# Mutating an antibody Fv against a DUF7079 protein

The target was a DUF7079 domain-containing protein from a plant metagenome.

Target sequence: MTPGRLKLWQALSTLFLDTEVGDDDFAYIARVIQETGYSVTDAQSILWGEVYPALVPNLLCVAGEWAGWSDEWLLAHLRVRGRKARRPWGFLAREMEKQWREVLGRLPPGYT

Starting Fv, numbered sequentially along each chain: VH: EVQLVESGGGLVQPGGSLRLSCAASEFPISRYRMSWVRQAPGKGLEWVSVIDYSGDTKYADSVKGRFTISRDNSKNTLYLQMNSLRAEDTGVYYCARRYKGLFLYWGQGTLVTVSS VL: DIQMTQSPSSLSASVGDRVTITCQASQDVEDAANWYQQKPGKAPKLLIFDAFIRLTGVPSRFSASGSGTDFTFTISSLQPEDIATYYCHQGYSKIQTFGQGTRLEIK

The two are predicted to dock like this:
């Protein structure tokens, strides 16, 4: 577990708040990806393999955190994965994929 | 613990008005879509209205023009102003917090009875 | 508005039975169909969302499936505490709608 991964987990988790997620949020997440040095492939794998599987099935526990999740909570509930995860199916996953494309659009051209 | 507490229900004559309140704790209502859902005695659930983050509202056709959803963010309270009440508006009214189209948190409800 | 038509309206079954409830949407809602349980005198509670995703803490005997317009909710082995009314719901549009409900009783 590295500090950079925790920082990325925090940034990615903002997609799971039921607040209006807009340009500032997408830009923030893109900035954290760049600051932590994760590739697009690795950041995407972390979103779908680590953040999504922990937050979505636990909505009652996590949706009570209106301002986000503490570092301690994320460290206790998320698991580091070393391989690409299969993308989840469902309406919520497809809506989240649209938001992920917004984040990718805020990365510099050619960022990989 | 997230809590939603409805109040303001009661007995009212047809054509009358009531204002329901829903006090929220442990979260700011300004950050969530909030809804009213009602249930006539012995019947199913009927969505009534929603207010979103920006203050935009939507209503079920059965209540359009008669009901107004609103909120006071400083009091962390959601309201439903009900005018021109009809017997078919009788039921338990629930306040609910939305999460991406889901109703995760519900209050215990307040009873509205519209009767002569 | 999108109509959600639930069947049956009531159901009586024995402990241990497999129970199946169906729901049909009047138009394609993709997999944005959700299932709520309401016990007598209580507010509803969400069990399953996006057609098949069970919330943590919901017993594994509860499951659901479907997409588009046709959805199914199943209790694989009915328990006494499952006495409730079950509602399907579409979260696809801003104007939300519920099915009429299925009242489940133990015989």
């Amino acid at each position: 577990m590295t500090p950079g991964r925790l920082k990325l987990w925090q940034a990615l988790s903002t997609l799971f708040l039921d607040t209006e997620v807009g340009d500032d949020d997408f830009a923030y997440i893109a900035r954290v990806i760049q600051e932590t040095g994760y590739s697009v492939t690795d950041a995407q794998s972390i979103l779908w393999g680590e953040v999504y599987p922990a937050l979505v099935p636990n909505l009652l526990c996590v949706a009570g955190e209106w301002a986000g999740w503490s570092d301690e909570w994320l460290l206790a509930h998320l698991r580091v994965r070393g391989r690409k995860a299969r993308r989840p199916w469902g309406f919520l996953a497809r809506e989240m994929e649209k938001q992920w494309r917004e984040v990718l659009g805020r990365l510099p051209p050619g960022y990989t | 613990e997230v809590q939603l507490v409805e109040s303001g229900g009661g007995l009212v004559q047809p054509g009358g008005s009531l204002r329901l309140s829903c006090a929220a704790s442990e979260f700011p209502i300004s950050r969530y879509r909030m809804s009213w859902v009602r249930q006539a005695p012995g019947k199913g659930l009927e969505w009534v209205s929603v207010i979103d983050y920006s203050g935009d509202t939507k209503y079920a056709d059965s209540v359009k023009g008669r009901f107004t959803i609103s909120r006071d963010n400083s009091k962390n309270t959601l309201y439903l102003q009900m005018n021109s009440l009809r017997a078919e508006d009788t039921g338990v009214y629930y306040c609910a917090r939305r999460y991406k189209g889901l109703f995760l948190y519900w209050g215990q409800g307040t009873l509205v009875t519209v009767s002569s | 508005d999108i109509q959600m038509t639930q069947s049956p309206s009531s159901l009586s079954a024995s402990v241990g039975d497999r129970v199946t409830i169906t729901c049909q949407a009047s138009q394609d809602v993709e997999d944005a169909a959700n299932w709520y349980q309401q016990k007598p005198g209580k507010a509803p509670k969400l069990l399953i969302f996006d057609a098949f995703i069970r919330l943590t803490g919901v017993p594994s005997r509860f499951s659901a499936s479907g997409s588009g317009t046709d959805f199914t909710f199943t209790i694989s082995s009915l328990q006494p505490e499952d006495i409730a009314t079950y509602y399907c719901h579409q979260g696809y549009s801003k104007i939300q709608t519920f099915g009429q409900g299925t009242r489940l009783e133990i015989k």

All structures and changes in binding described here were computed, not measured.

## Design 1

Heavy-chain p.Lys58Tyr looked like a wash in the prediction. Neither side chain at this CDR-H2 position made lasting contact with the target, although light-chain Asp31 gained a hydrogen bond to the target's Gly90 backbone. The starting Fv remained the working design.

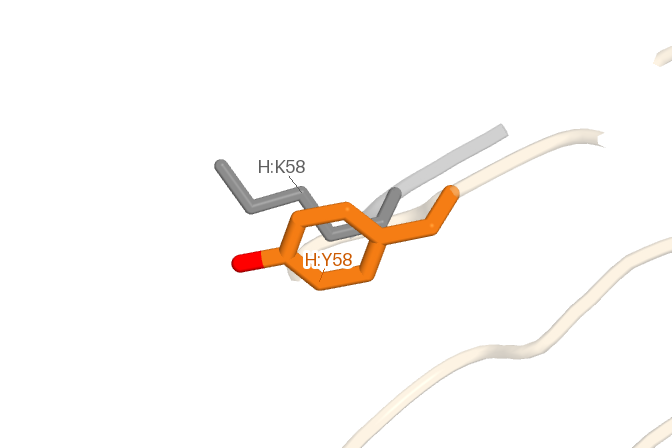
Heavy-chain p.Lys58Tyr, old side chain gray and new orange, with no target residue (otherwise blue) close enough to draw. These views use one predicted model apiece and draw its polar contacts as dashes; only those that persist from model to model count as bonds in the text.

## Design 2

The binder bearing heavy-chain p.Tyr53Phe was predicted to outperform the working design. Both CDR-H2 rings rested against target Thr19 and Glu20, suggesting that the hydroxyl was dispensable. The Asp31 hydrogen bond from design 1 reappeared, but it had not helped there, so the contacts left the gain unexplained. The mutation was kept.

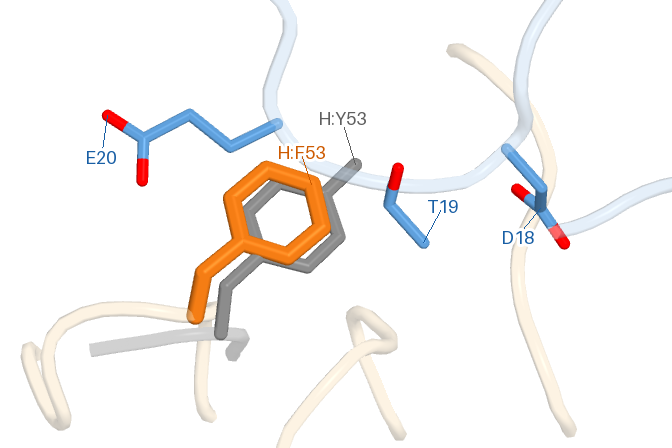
Heavy-chain p.Tyr53Phe beside target Asp18, Thr19 and Glu20.

## Design 3

With heavy-chain p.Arg98Lys + light-chain p.Thr56Ser, modelled binding was weaker than in the working design. Serine preserved threonine's hydrogen bonds to target Pro57 and Asn58, while lysine lost arginine's glancing contact with target Asp18. Heavy-chain Tyr32 also left target Trp66, though new contacts formed elsewhere. Neither mutation could be blamed alone, and both were dropped.

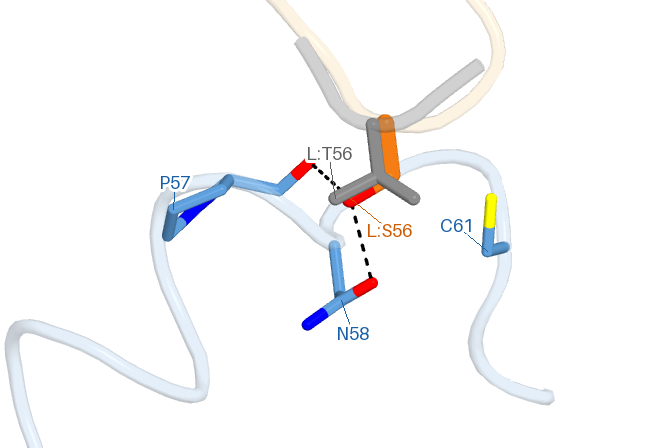
Light-chain p.Thr56Ser beside target Pro57, Asn58 and Cys61.

## Design 4

In the heavy-chain p.Arg98Lys + p.Tyr99Arg variant, predicted recognition was far poorer. Tyr99 in CDR-H3 had hydrogen-bonded to the target's Phe16 backbone and lain against Phe16, Asp18 and Leu59. Losing that fit may have mattered, but the variant could not be placed reliably, leaving its contacts unknown. The pair was discarded.

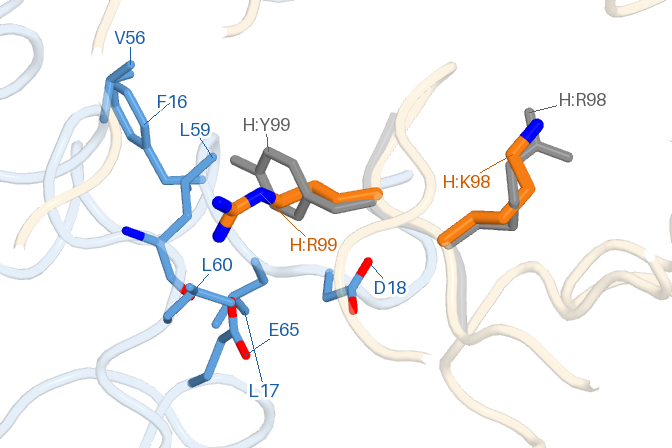
Heavy-chain p.Arg98Lys + p.Tyr99Arg overlaid on the earlier pose, near target Phe16, Asp18 and Leu59.

## Design 5

For heavy-chain p.Gly101Phe, predicted affinity came back flat. Glycine had made no stable contact, whereas the new CDR-H3 ring reached target Phe91 and Leu92. The added hydrophobic packing brought no net benefit, and glycine stayed.

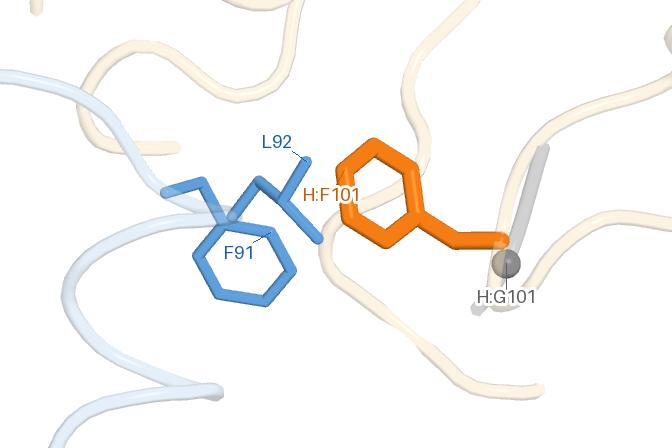
Heavy-chain p.Gly101Phe beside target Phe91 and Leu92.

## Design 6

Light-chain p.Asp50Arg looked like a long step backward in the prediction. The CDR-L2 aspartate had nestled against target Gly90 and Phe91 and hydrogen-bonded to the backbone of Phe91 and Leu92. No trustworthy pose emerged for arginine, which was probably too long and could not accept bonds from backbone amides. Aspartate was retained.

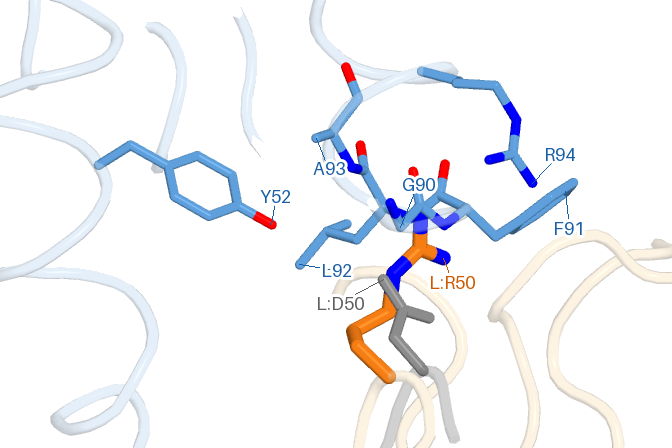
Light-chain p.Asp50Arg overlaid on the earlier pose, near target Gly90, Phe91 and Leu92.

## Design 7

The binder bearing heavy-chain p.Tyr99Val + light-chain p.Leu55Pro was predicted to underperform the working design. Valine contacted target Asp18 but lost tyrosine's hold on Phe16 and Leu59. Proline, like leucine, touched target Leu60. The missing ring seemed the likelier cause, although proline could have strained its loop. Neither was kept.

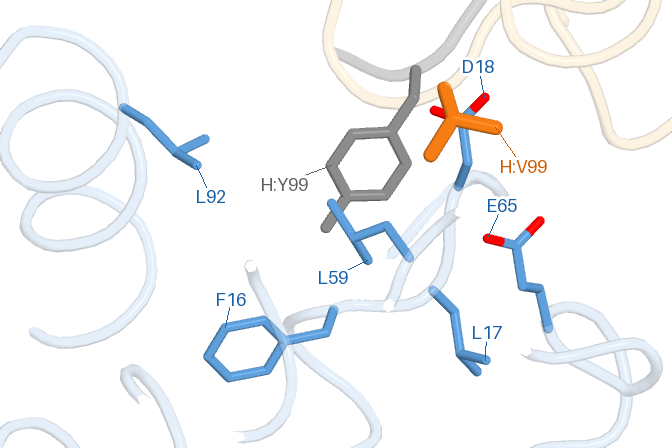
Heavy-chain p.Tyr99Val beside target Phe16, Asp18 and Leu59.

## Design 8

With light-chain p.Asp31Ser, modelled binding was stronger than in the working design. This CDR-L1 position gave up a salt bridge to target Arg94 and its contacts with Gly90, kept a hydrogen bond to the Phe91 backbone, and gained packing against Trp89. A small, neutral hydroxyl apparently suited this aromatic patch better than a carboxylate. Serine was carried forward.

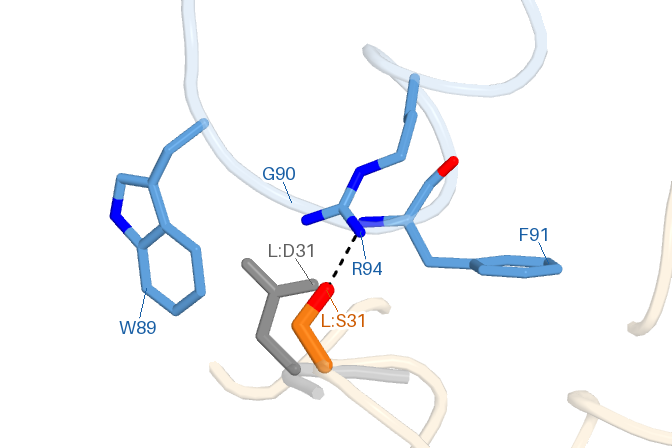
Light-chain p.Asp31Ser beside target Trp89, Gly90, Phe91 and Arg94.

## Design 9

When heavy-chain p.Gly101Phe was tried again, predicted recognition was far better. The ring again met target Phe91 and Leu92, which glycine had not engaged, and light-chain Asp50 gained packing against that leucine. Only light-chain Ser31 distinguished this variant from design 5, suggesting that the two mutations cooperated around target Phe91. Phenylalanine joined the working design.

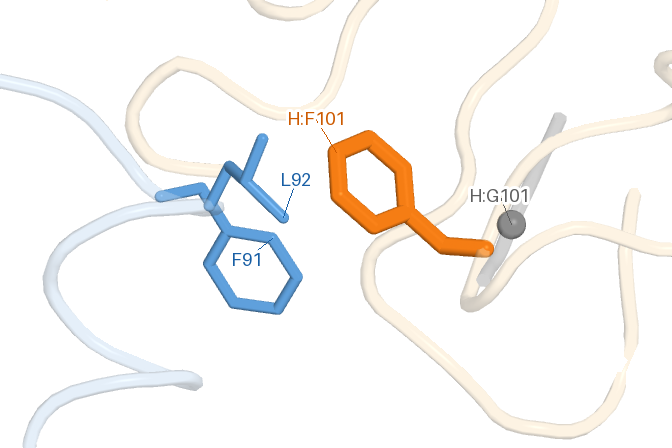
Heavy-chain p.Gly101Phe with target Phe91 and Leu92.

## Design 10

For light-chain p.Phe52Trp, computed affinity was essentially unchanged. Either CDR-L2 ring leaned on target Trp89, so the larger indole found no new partner. Elsewhere, the backbone of heavy-chain Glu26 lost its hydrogen bond to target Trp66. Phenylalanine stayed.

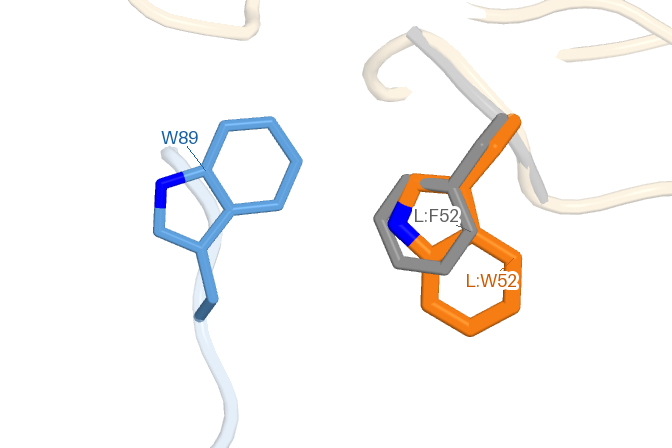
Light-chain p.Phe52Trp beside target Trp89.

## Design 11

Light-chain p.Ser31Gly looked like a step backward in predicted binding. Glycine only grazed target Trp89 and Phe91, losing serine's packing and hydrogen bond, and new contacts by other light-chain residues did not compensate. Serine's advantage thus probably involved its own side chain as well as the removal of aspartate's charge. It was retained.

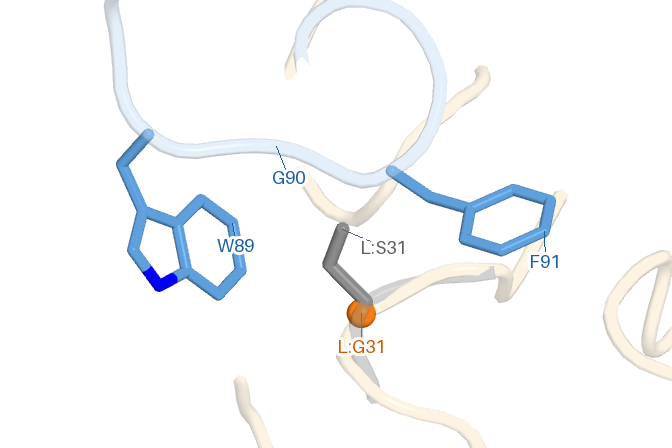
Light-chain p.Ser31Gly beside target Trp89, Gly90 and Phe91.

## Design 12

The binder bearing light-chain p.Asp50Thr was predicted to fall far short of the working design. Threonine scarcely reached target Phe91 and Leu92 and lost aspartate's hydrogen bonds to their backbone. Heavy-chain Lys100 also parted from target Met96. Together with design 6, this suggested that the site needed a well-placed carboxylate more than general polarity. The mutation was dropped.

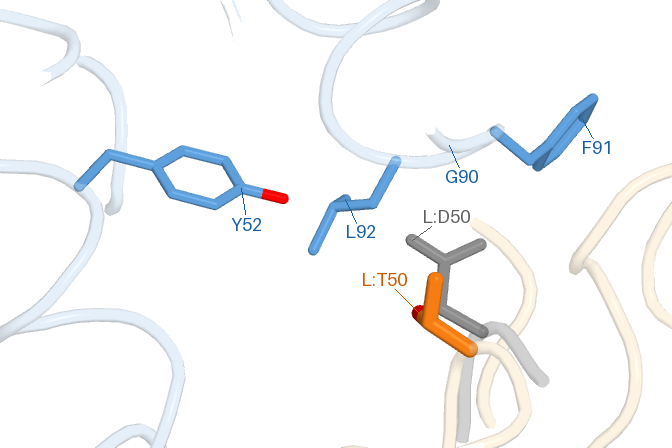
Light-chain p.Asp50Thr beside target Tyr52, Gly90, Phe91 and Leu92.

## Design 13

With heavy-chain p.Tyr99Ser + light-chain p.Phe49Asp, modelled binding was far weaker. The tyrosine had covered target Phe16, Asp18 and Leu59, and the framework phenylalanine had covered target Val56 and Leu59. Small polar replacements plausibly left this largely hydrophobic surface unmatched, but no dependable pose showed it, and their effects were inseparable. Both were discarded.

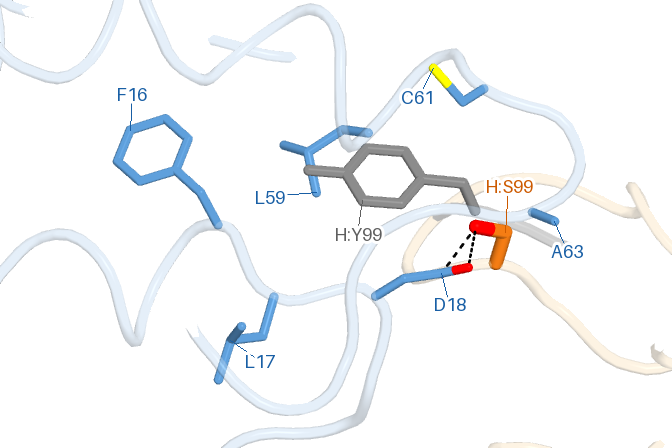
Heavy-chain p.Tyr99Ser beside target Phe16, Asp18 and Leu59.

## Design 14

In the light-chain p.Thr56Ile variant, predicted recognition was poorer. Isoleucine kept the main-chain hydrogen bond to target Pro57 but replaced the hydroxyl's bonds to Pro57 and Asn58 with simple packing. Heavy-chain contacts with target Leu59, Trp66 and Met96 also lapsed. The hydroxyl probably helped secure this loop, and threonine stayed.

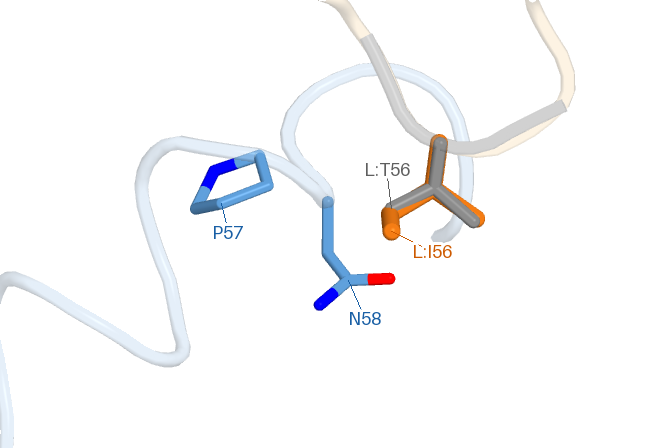
Light-chain p.Thr56Ile beside target Pro57 and Asn58.

## Design 15

For heavy-chain p.Tyr99Arg alone, predicted affinity was sharply down. Arginine formed a salt bridge with target Asp18 and still touched Leu59, but lost both the packing and the hydrogen bond at Phe16. The pose shifted, rearranging CDR-H1 and CDR-H2 contacts. Charge pairing apparently could not replace the fit of tyrosine, which was retained.

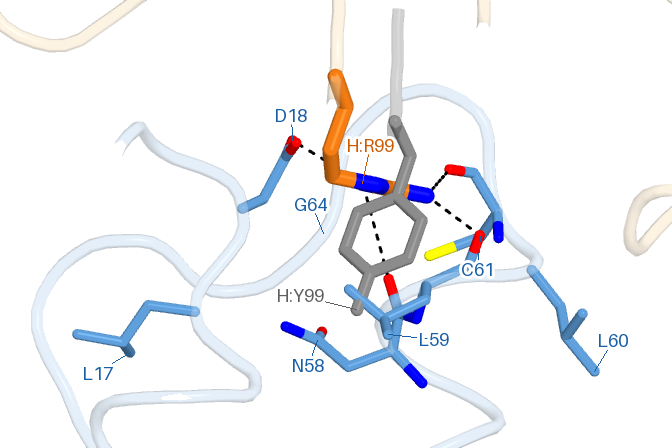
Heavy-chain p.Tyr99Arg beside target Leu17, Asp18 and Leu59.

## Design 16

Heavy-chain p.Lys100Arg + light-chain p.Ala51Ser looked like an improvement in the prediction. Arginine kept lysine's packing against target Leu92 and Met96, lost a main-chain hydrogen bond to Asp18, and added bonds to Gln99 and the Leu15 backbone. Serine lost alanine's faint contact with target Trp89. The branched guanidinium group was the likelier contributor, though it was never tested alone. Both mutations were kept.

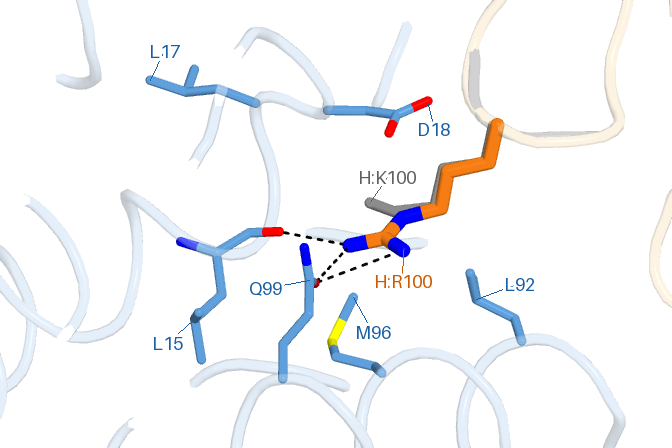
Heavy-chain p.Lys100Arg beside target Leu15, Leu92, Met96 and Gln99.

## Design 17

The binder bearing heavy-chain p.Arg33Asn + p.Phe53Ser was predicted to underperform the working design by a wide margin. Phe53 had lain against target Thr19 and Glu20, while Arg33 had no persistent target contact. Lost packing or altered loop support could have been responsible, but the pose was too uncertain to tell. Neither mutation was adopted.

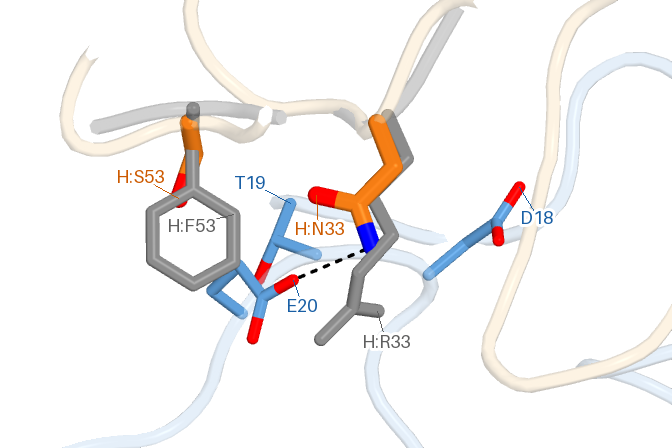
Heavy-chain p.Arg33Asn + p.Phe53Ser near target Asp18, Thr19 and Glu20.

## The final design and what the target wants

Design 16 was the best overall, with a confidently modelled interface and far better predicted binding than the start. It carried heavy-chain p.Tyr53Phe + p.Lys100Arg + p.Gly101Phe and light-chain p.Asp31Ser + p.Ala51Ser.

Final sequence: VH: EVQLVESGGGLVQPGGSLRLSCAASEFPISRYRMSWVRQAPGKGLEWVSVIDFSGDTKYADSVKGRFTISRDNSKNTLYLQMNSLRAEDTGVYYCARRYRFLFLYWGQGTLVTVSS VL: DIQMTQSPSSLSASVGDRVTITCQASQDVESAANWYQQKPGKAPKLLIFDSFIRLTGVPSRFSASGSGTDFTFTISSLQPEDIATYYCHQGYSKIQTFGQGTRLEIK

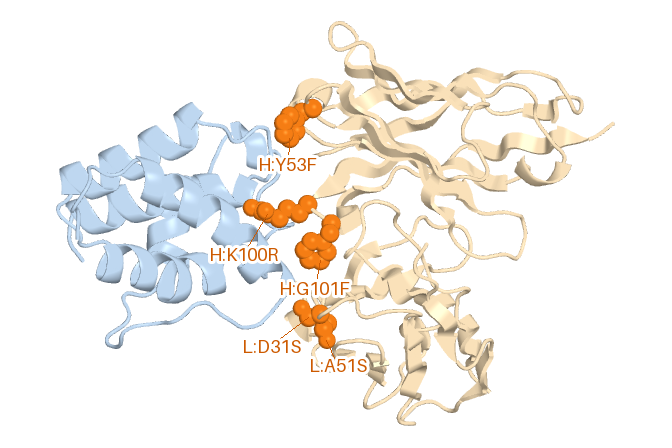
The final complex, target pale blue and binder pale orange, with side chains that differ from the start as orange spheres.

On the heavy chain, the predictions favored tyrosine at 99 against target Phe16, Asp18 and Leu59, and phenylalanine at 53 against target Thr19 and Glu20. Phenylalanine at 101 covered target Phe91 and Leu92, but paid off only once light-chain Ser31 was present. Arginine at 100, bridging target Leu15 and Gln99, was favored together with light-chain Ser51.

On the light chain, they favored short hydrogen-bonding side chains facing the target's backbone: aspartate at 50 and serine at 31 around target Phe91, and threonine at 56 by target Pro57. At 52, phenylalanine sufficed against target Trp89.

The predictions argued most strongly against replacing heavy-chain Tyr99, even to gain a salt bridge, or light-chain Asp50. They also disfavored glycine at light-chain 31 and a purely hydrophobic side chain at light-chain 56.